The target is a ferric nitrobindin-like protein from Actinomycetota, or possibly one domain of it. The site lies mostly on its β-strands and the loops between them, where nonpolar side chains sit among charged ones. The binder is a 120-residue nanobody.

Target sequence: MPFQIPDDLNRDLMPLAWMIGHWEGEGHGNTPDDGEFSFGCQVDFTDNGGDYLHYICQTFTMNPDGTPAAPLRMETGFWRPNVDTRKVDVLMAAPEGWAEVWTGNIDGAKIELVTDAVARTEEALVPYTGGQRLYGQVEGDLLWTFDRATVDAPLQPYMWARLKRS

Starting nanobody: ELQLVESGGGLVQAGGSLTVSCAASGRTDGIFYMGWSRQAPGKERELVAGILSNGGTIYADTVKGRFTISRDNAKNTLYLQMNSLKPEDTAMYYCAAYAVTEDRGPRDYWGQGTQVTVSG

Co-folded model of the target and the binder:
Amino acid sequence: MPFQIPDDLNRDLMPLAWMIGHWEGEGHGNTPDDGEFSFGCQVDFTDNGGDYLHYICQTFTMNPDGTPAAPLRMETGFWRPNVDTRKVDVLMAAPEGWAEVWTGNIDGAKIELVTDAVARTEEALVPYTGGQRLYGQVEGDLLWTFDRATVDAPLQPYMWARLKRS
Amino acid sequence: ELQLVESGGGLVQAGGSLTVSCAASGRTDGIFYMGWSRQAPGKERELVAGILSNGGTIYADTVKGRFTISRDNAKNTLYLQMNSLKPEDTAMYYCAAYAVTEDRGPRDYWGQGTQVTVSG
């Protein structure tokens, strides 16, 4: 079935309505220390009637038959659009020991985000300092990129994927 | 107005190699994704490979390890190097770009396609 916008969707969410649902596929990444890697990826954007979307992204290693094997990383957050300005804030947290505030602009089915702030715990796994992201729709698929900077490495591509709605 | 022109298709024997290219002209500064899709007779169009705005690449499972996508930013040209070709790779290969233009939000642009035929 093709995706349909819910009849009762909060009007303030219309700029993000295309993201609502469940998305799955394969992603790829690169780090200076570990090189290239692949992962399975699942993304959920859900609404509960409020003026925000709840977001979860889960990544995992893959078995040879393409089924999920073990968790790799996870993040969750809230996407807060402004229908009048076409801007968006995103508040996120990750088990690696950080939380982020993202800000950005909505251009139809393309959203670009940059970090406004990154807060880290003492035991954060990576000295993460800032990032940028793109979310877009390409042939009905969800495209996303995550470029990350750390104390030891400048802003550079970290993870990316193209996911099908399922 | 962004325009895409593919070239380099042709007939090749199984196990052989071929490079197809896609020249982009016009308004190229808003492109956030470029890629190759293919369509064989009687089948739906399918993703082959793509390059995202940050330079990250993606590949369909059926071509991973055999095909390499690359982009020459100075020439605004997208390439697909196809190695170890199989008869199943026979298809019309389309270049696509997704871009934000001054007057509109994101939209897709497609070339006319270039035929790749793998015999044997």
């Amino acid at each position: 079935m093709p995706f349909q916008i819910p009849d009762d969707l909060n009007r303030d969410l219309m700029p993000l309505a295309w993201m609502i649902g469940h998305w799955e596929g394969e992603g790829h990444g690169n780090t200076p220390d570990d090189g290239e890697f692949s992962f399975g990826c699942q993304v959920d954007f859900t609404d509960n009637g409020g003026d925000y979307l709840h977001y979860i992204c889960q990544t995992f290693t893959m078995n040879p038959d393409g089924t999920p094997a073990a968790p790799l990383r996870m993040e969750t957050g809230f996407w807060r659009p402004n229908v009048d300005t076409r801007k968006v804030d995103v508040l996120m947290a990750a088990p690696e020991g950080w939380a982020e505030v993202w800000t950005g602009n909505i251009d139809g089915a393309k959203i670009e985000l940059v970090t406004d702030a990154v807060a880290r715990t003492e035991e954060a796994l990576v000295p993460y300092t800032g990032g940028q992201r793109l979310y877009g729709q390409v042939e009905g698929d969800l495209l996303w990129t995550f470029d990350r900077a750390t104390v030891d490495a400048p802003l550079q591509p970290y993870m990316w994927a193209r996911l099908k709605r399922s | 107005e962004l325009q895409l022109v593919e070239s380099g298709g042709g007939l090749v024997q199984a196990g052989g190699s071929l490079t197809v290219s896609c020249a982009a002209s016009g308004r190229t500064d808003g492109i956030f994704y470029m890629g190759w899709s293919r369509q064989a007779p009687g089948k739906e169009r399918e993703l082959v490979a793509g390059i995202l705005s940050n330079g990250g690449t993606i590949y369909a499972d059926t071509v991973k390890g055999r095909f390499t996508i690359s982009r020459d930013n100075a020439k605004n040209t997208l390439y697909l190097q196809m190695n170890s070709l199989k008869p199943e790779d026979t298809a019309m290969y389309y270049c696509a770009a997704y871009a934000v233009t001054e007057d509109r939000g994101p939209r897709d642009y497609w070339g006319q396609g270039t035929q790749v035929t793998v015999s044997g």

Every structure and binding effect described here was computed, not measured. Residues are numbered sequentially along each chain, with no antibody numbering scheme.

In the starting model, the nanobody's CDR1 and CDR2 loops lay across the strands bearing target Leu143 and Trp160, while CDR3 reached target Asp107 to Lys110 and Val138. Each trial made a mutation in the parent, meaning the best design so far, and was compared with it.

With Y98L, the binder was predicted to grip the target far worse than the parent. Tyr98, in CDR3, had rested on target Val138 and hydrogen-bonded to the backbone of Glu139, whereas leucine only grazed Gln137 and Val138. Binder Ser37 gained a hydrogen bond to target Glu139, but binder Arg45 lost its salt bridge to that residue and binder Phe32 left target Leu143. Poorer packing across this patch may explain the drop.

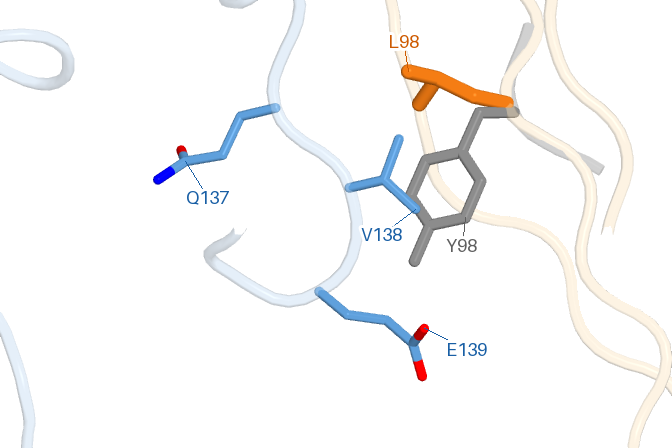
Y98L beside target Gln137, Val138 and Glu139, with the old side chain gray, the new one orange and target residues blue. Dashes in these pictures mark polar contacts in a single prediction; a bond that most other predictions lack is treated as absent in the text.

When F32M was assessed, the variant was predicted to bind less strongly than the parent. The ring of Phe32, in CDR1, had touched target Lys110, Leu134 and Leu143. Methionine missed Leu143, suggesting that a flexible chain covered this surface less well. Binder Tyr98 also found new partners, and both its hydrogen bond and the Arg45 salt bridge to target Glu139 disappeared.

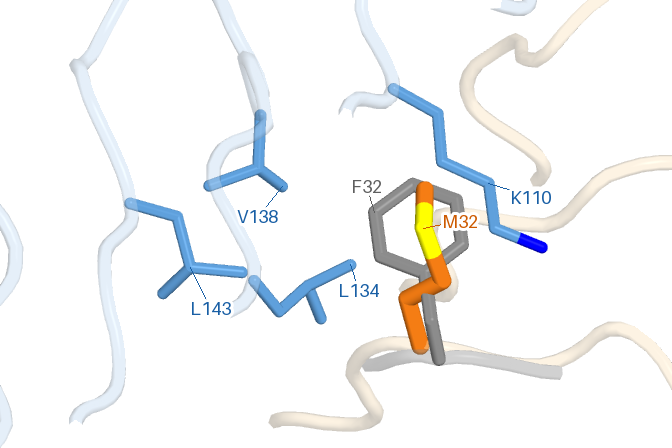
F32M with target Lys110, Leu134, Val138 and Leu143.

It seemed from the model that V100F left affinity far lower. At this CDR3 position, phenylalanine met target Asp107 and Lys110 just as valine had, so the extra bulk found no new partner. Binder Tyr98 lost its hydrogen bond to target Glu139, though the contacts do not fully explain so large a drop.

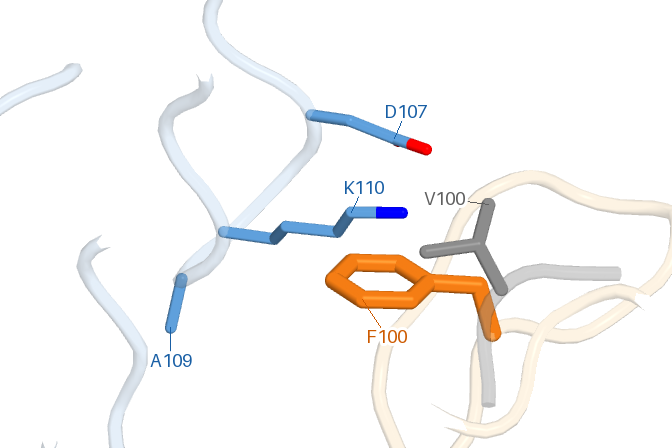
V100F with target Asp107, Ala109 and Lys110.

For Y98H, computed binding persisted about unchanged, and the parent was retained. Histidine still lay against target Val138, although target Glu139 lost its hydrogen bond from this position and its salt bridge with binder Arg45. Set beside Y98L, this suggested that covering Val138 mattered more than those polar links.

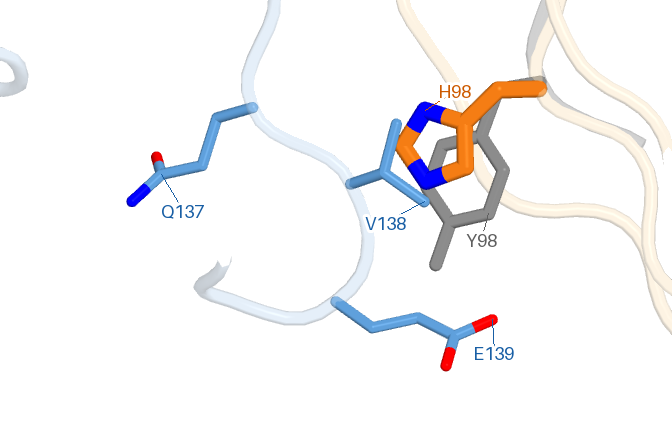
Y98H with target Gln137, Val138 and Glu139.

The I58T variant was expected to bind the target far worse. Ile58, in CDR2, had nestled against target His28 and Arg162, while the smaller, more polar threonine made no lasting contact. A histidine ring and an arginine's carbon chain both offer packing surface, which threonine apparently could not use.

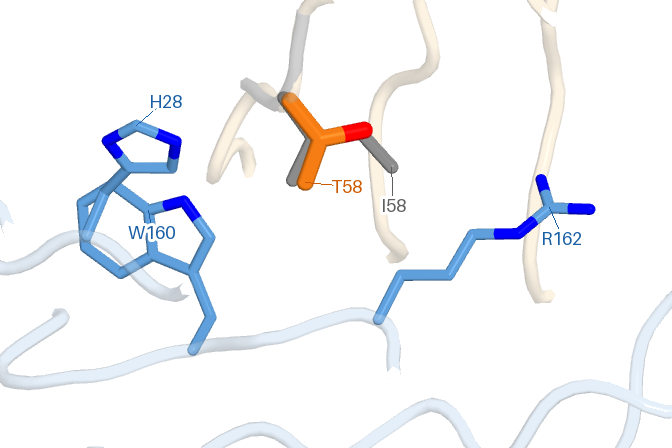
I58T with target His28, Trp160 and Arg162.

By the model's reckoning, N54H gave a much weaker binder than the parent. Asn54, in CDR2, had fitted against target Thr145, Asp147 and Pro157 and hydrogen-bonded to Asp147. Histidine kept only Thr145, and binder Arg45 lost its salt bridge. The ring probably could not place a donor where the compact amide had.

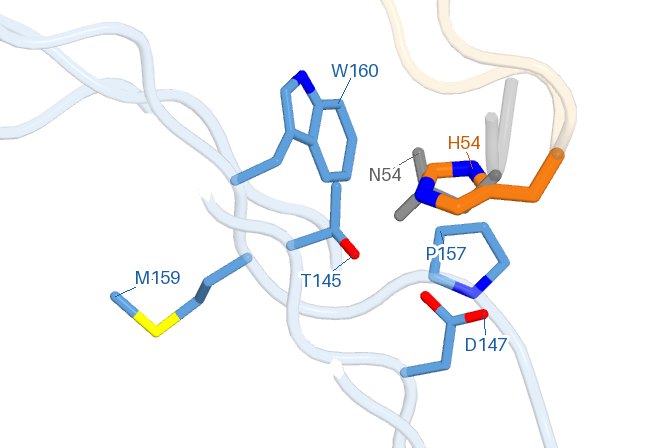
N54H with target Thr145, Asp147 and Pro157.

With I58F, the binder's predicted grip was worse. Phenylalanine kept target His28 and Arg162 and added Trp160 and Ala161. Elsewhere, however, binder Phe32 lost target Leu143, and binder Tyr98 lost its bond to target Glu139. The larger ring may have shifted the nanobody, buying local contact at the expense of the overall fit.

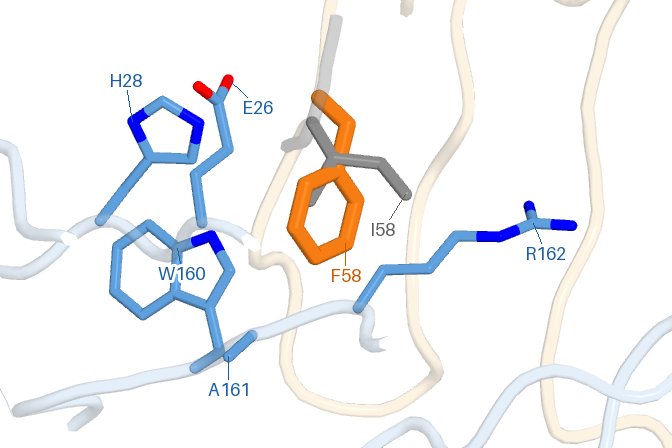
I58F with target His28, Trp160, Ala161 and Arg162.

Binding was next assessed for L52Y, and was computed to be far weaker than the parent's. Leu52, in CDR2, had sat on target Leu143, Thr145 and Trp160, a largely nonpolar patch. The variant could not be placed reliably, so its contacts are unknown, but tyrosine's length and hydroxyl may have suited this spot poorly.

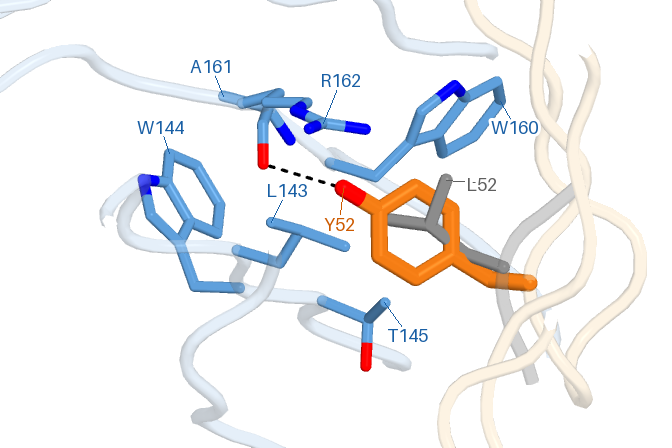
L52Y with target Leu143, Thr145 and Trp160.

N54L appeared to leave predicted affinity far lower, and the model settled on no trustworthy arrangement. Leucine resembles asparagine in size but cannot donate a side-chain hydrogen bond to target Asp147. Together with N54H, this pointed to a need for both the amide's shape and its polarity.

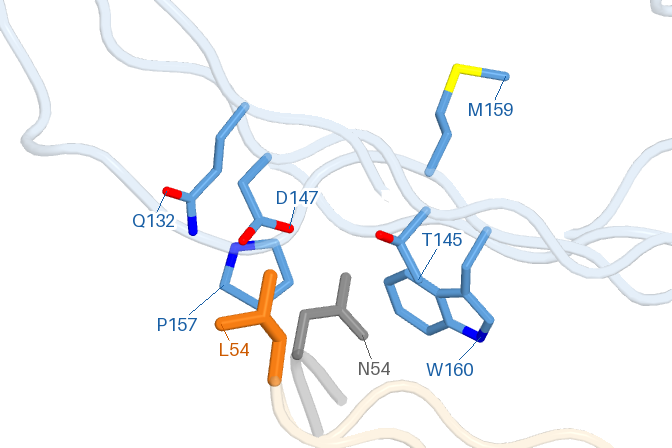
N54L laid onto the parent's pose, near target Thr145, Asp147 and Pro157.

For Y98A, predicted binding improved greatly, and the variant became the parent. Alanine still touched target Val138. The tyrosine's hydrogen bond and the Arg45 salt bridge were gone, but binder Asp108 now lay against target Glu139 and bonded to its backbone. A methyl group plausibly preserved the contact that leucine had weakened while leaving room for Asp108 to approach. A mutation's effect can thus show up mainly in a neighbor's contacts.

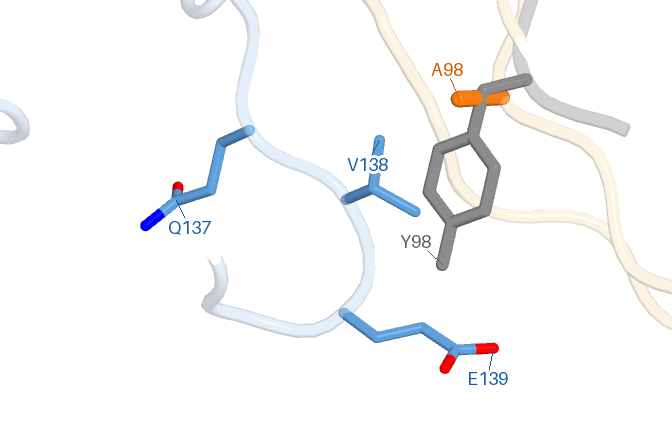
Y98A with target Gln137, Val138 and Glu139.

The Y33R variant was expected to bind far worse than this new parent. Tyr33, in CDR1, had covered target Val138 and Leu143 and hydrogen-bonded to Arg162. No dependable pose emerged for the variant. Losing the ring and bringing a positive charge near target Arg162 are both plausible causes.

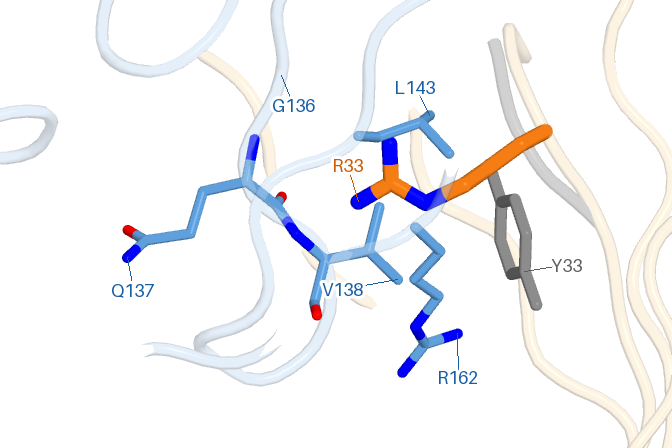
Y33R laid onto the parent's pose, near target Val138, Leu143 and Arg162.

By the model's reckoning, P106T made a stronger binder, and Y98A+P106T became the parent. Pro106, in CDR3, had lain along target Asp107 to Lys110. Threonine touched only Gly108 and Ala109 but hydrogen-bonded to the Ala109 backbone. Binder Arg104 also gained a salt bridge with target Asp107 and packed against target Arg86, despite their like charges. Proline has no hydrogen-bond donor and restricts the backbone, so replacing it may have let CDR3 match this target loop better.

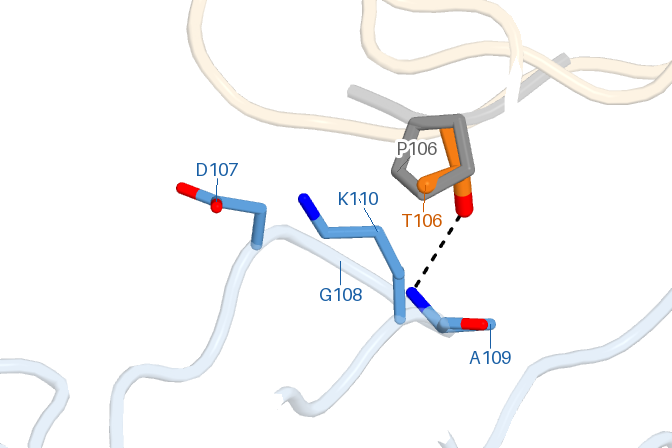
P106T with target Asp107, Gly108, Ala109 and Lys110.

With D103W, the binder was predicted to grip about the same, and the mutation was not kept. Aspartate and tryptophan alike only brushed target Arg86, so this CDR3 position was probably too peripheral for size or charge to count.

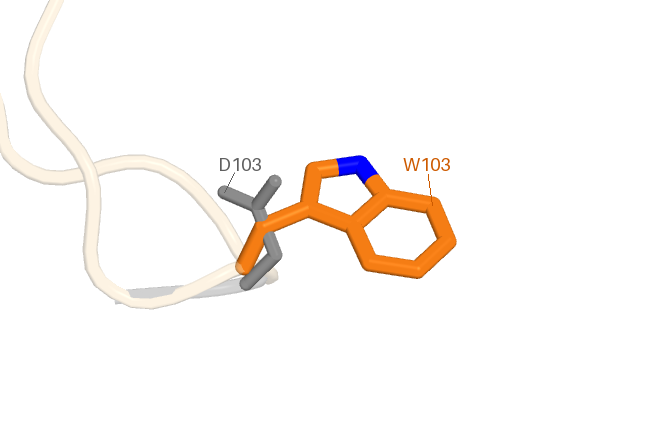
D103W, with no target residue close enough to be drawn.

On assessment, the F32Y variant was computed to bind about as strongly as the parent, which stayed in place. Both rings contacted target Lys110, Leu134, Gly136 and Leu143. Tyrosine added a hydrogen bond to the backbone of target Gln137, and binder Tyr33 gained packing against target Arg162. The new bond may only have repaid the cost of taking a hydroxyl out of water.

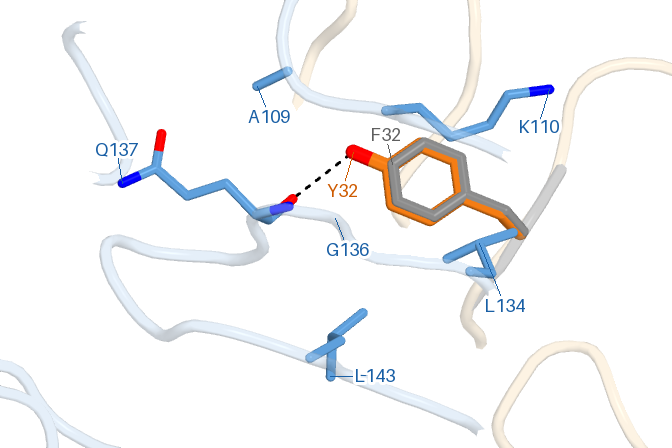
F32Y with target Lys110, Leu134, Gly136, Gln137 and Leu143.

It seemed that A98I left modelled affinity lower. Isoleucine still touched target Val138, but binder Asp108 lost its contact with that valine and its bond to the Glu139 backbone, and binder Phe32 came away from target Gly136. This supported the idea that alanine made room for its neighbors. Size alone could not explain the position, however, since leucine had fared far worse than the larger tyrosine.

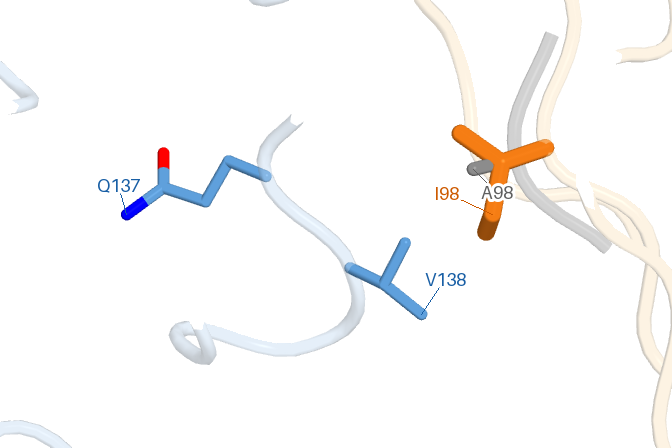
A98I with target Gln137 and Val138.

For R104E, predicted binding remained about level, and the parent was kept. Glutamate gave up the packing and the like-charge pairing with target Arg86, and replaced the salt bridge to target Asp107 with another like-charge pairing. The backbone-to-backbone hydrogen bond with target Gly108 survived. Either the side-chain effects offset each other, or this CDR3 residue contributed mainly through its backbone.

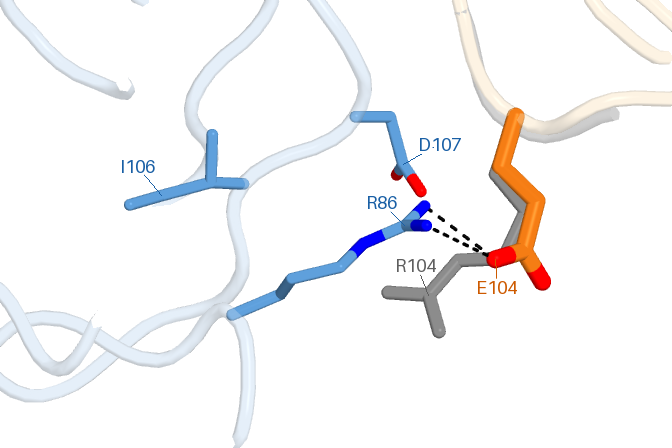
R104E with target Arg86, Ile106 and Asp107.

The Y33L variant was expected to bind the target far worse. Leucine kept contact with target Val138 and Leu143 but could not hydrogen-bond to Arg162. Binder Phe32 also lost target Gly136, and binder Ile58 lost target His28. With Y33R, this suggested that the position needed tyrosine's combination of ring and hydroxyl, though neither trial separated the two.

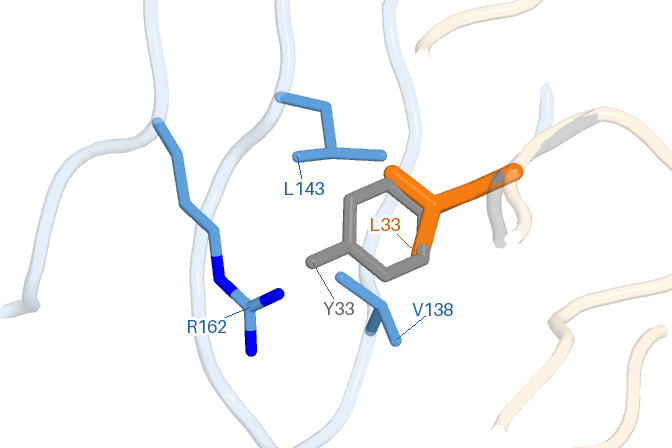
Y33L with target Val138, Leu143 and Arg162.

The best design overall was Y98A+P106T. It was predicted to bind far better than the starting nanobody, and its interface was modelled with confidence.

Final nanobody: ELQLVESGGGLVQAGGSLTVSCAASGRTDGIFYMGWSRQAPGKERELVAGILSNGGTIYADTVKGRFTISRDNAKNTLYLQMNSLKPEDTAMYYCAAAAVTEDRGTRDYWGQGTQVTVSG

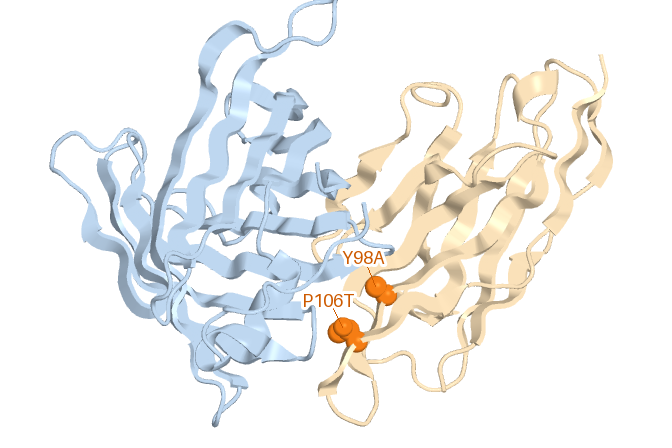
The final complex, with the target pale blue, the binder pale orange and the side chains changed by Y98A+P106T as orange spheres.

Against this target, the predictions favor a closely fitted core around target Leu143, built from binder positions 32, 33 and 52. They prefer an aromatic ring at 32, either phenylalanine or tyrosine, a tyrosine at 33 that can reach target Arg162, and leucine at 52. Beside this core, they favor the amide of Asn54 facing target Asp147 and the medium-sized, nonpolar Ile58 against target His28 and Arg162.

In CDR3, they favor alanine at 98, touching target Val138 while binder Asp108 bonds to the backbone of target Glu139. Valine is preferred to phenylalanine at 100, and threonine at 106 supplies a bond to the backbone of target Ala109. Binder positions 103 and 104 each tolerated a drastic change, and the Arg45 salt bridge appeared dispensable.

The predictions argue against large rings at binder positions 52, 58 and 100, leucine or isoleucine at 98, methionine at 32, a small polar residue at 58, and replacements that give up the hydrogen bonds of Tyr33 or Asn54.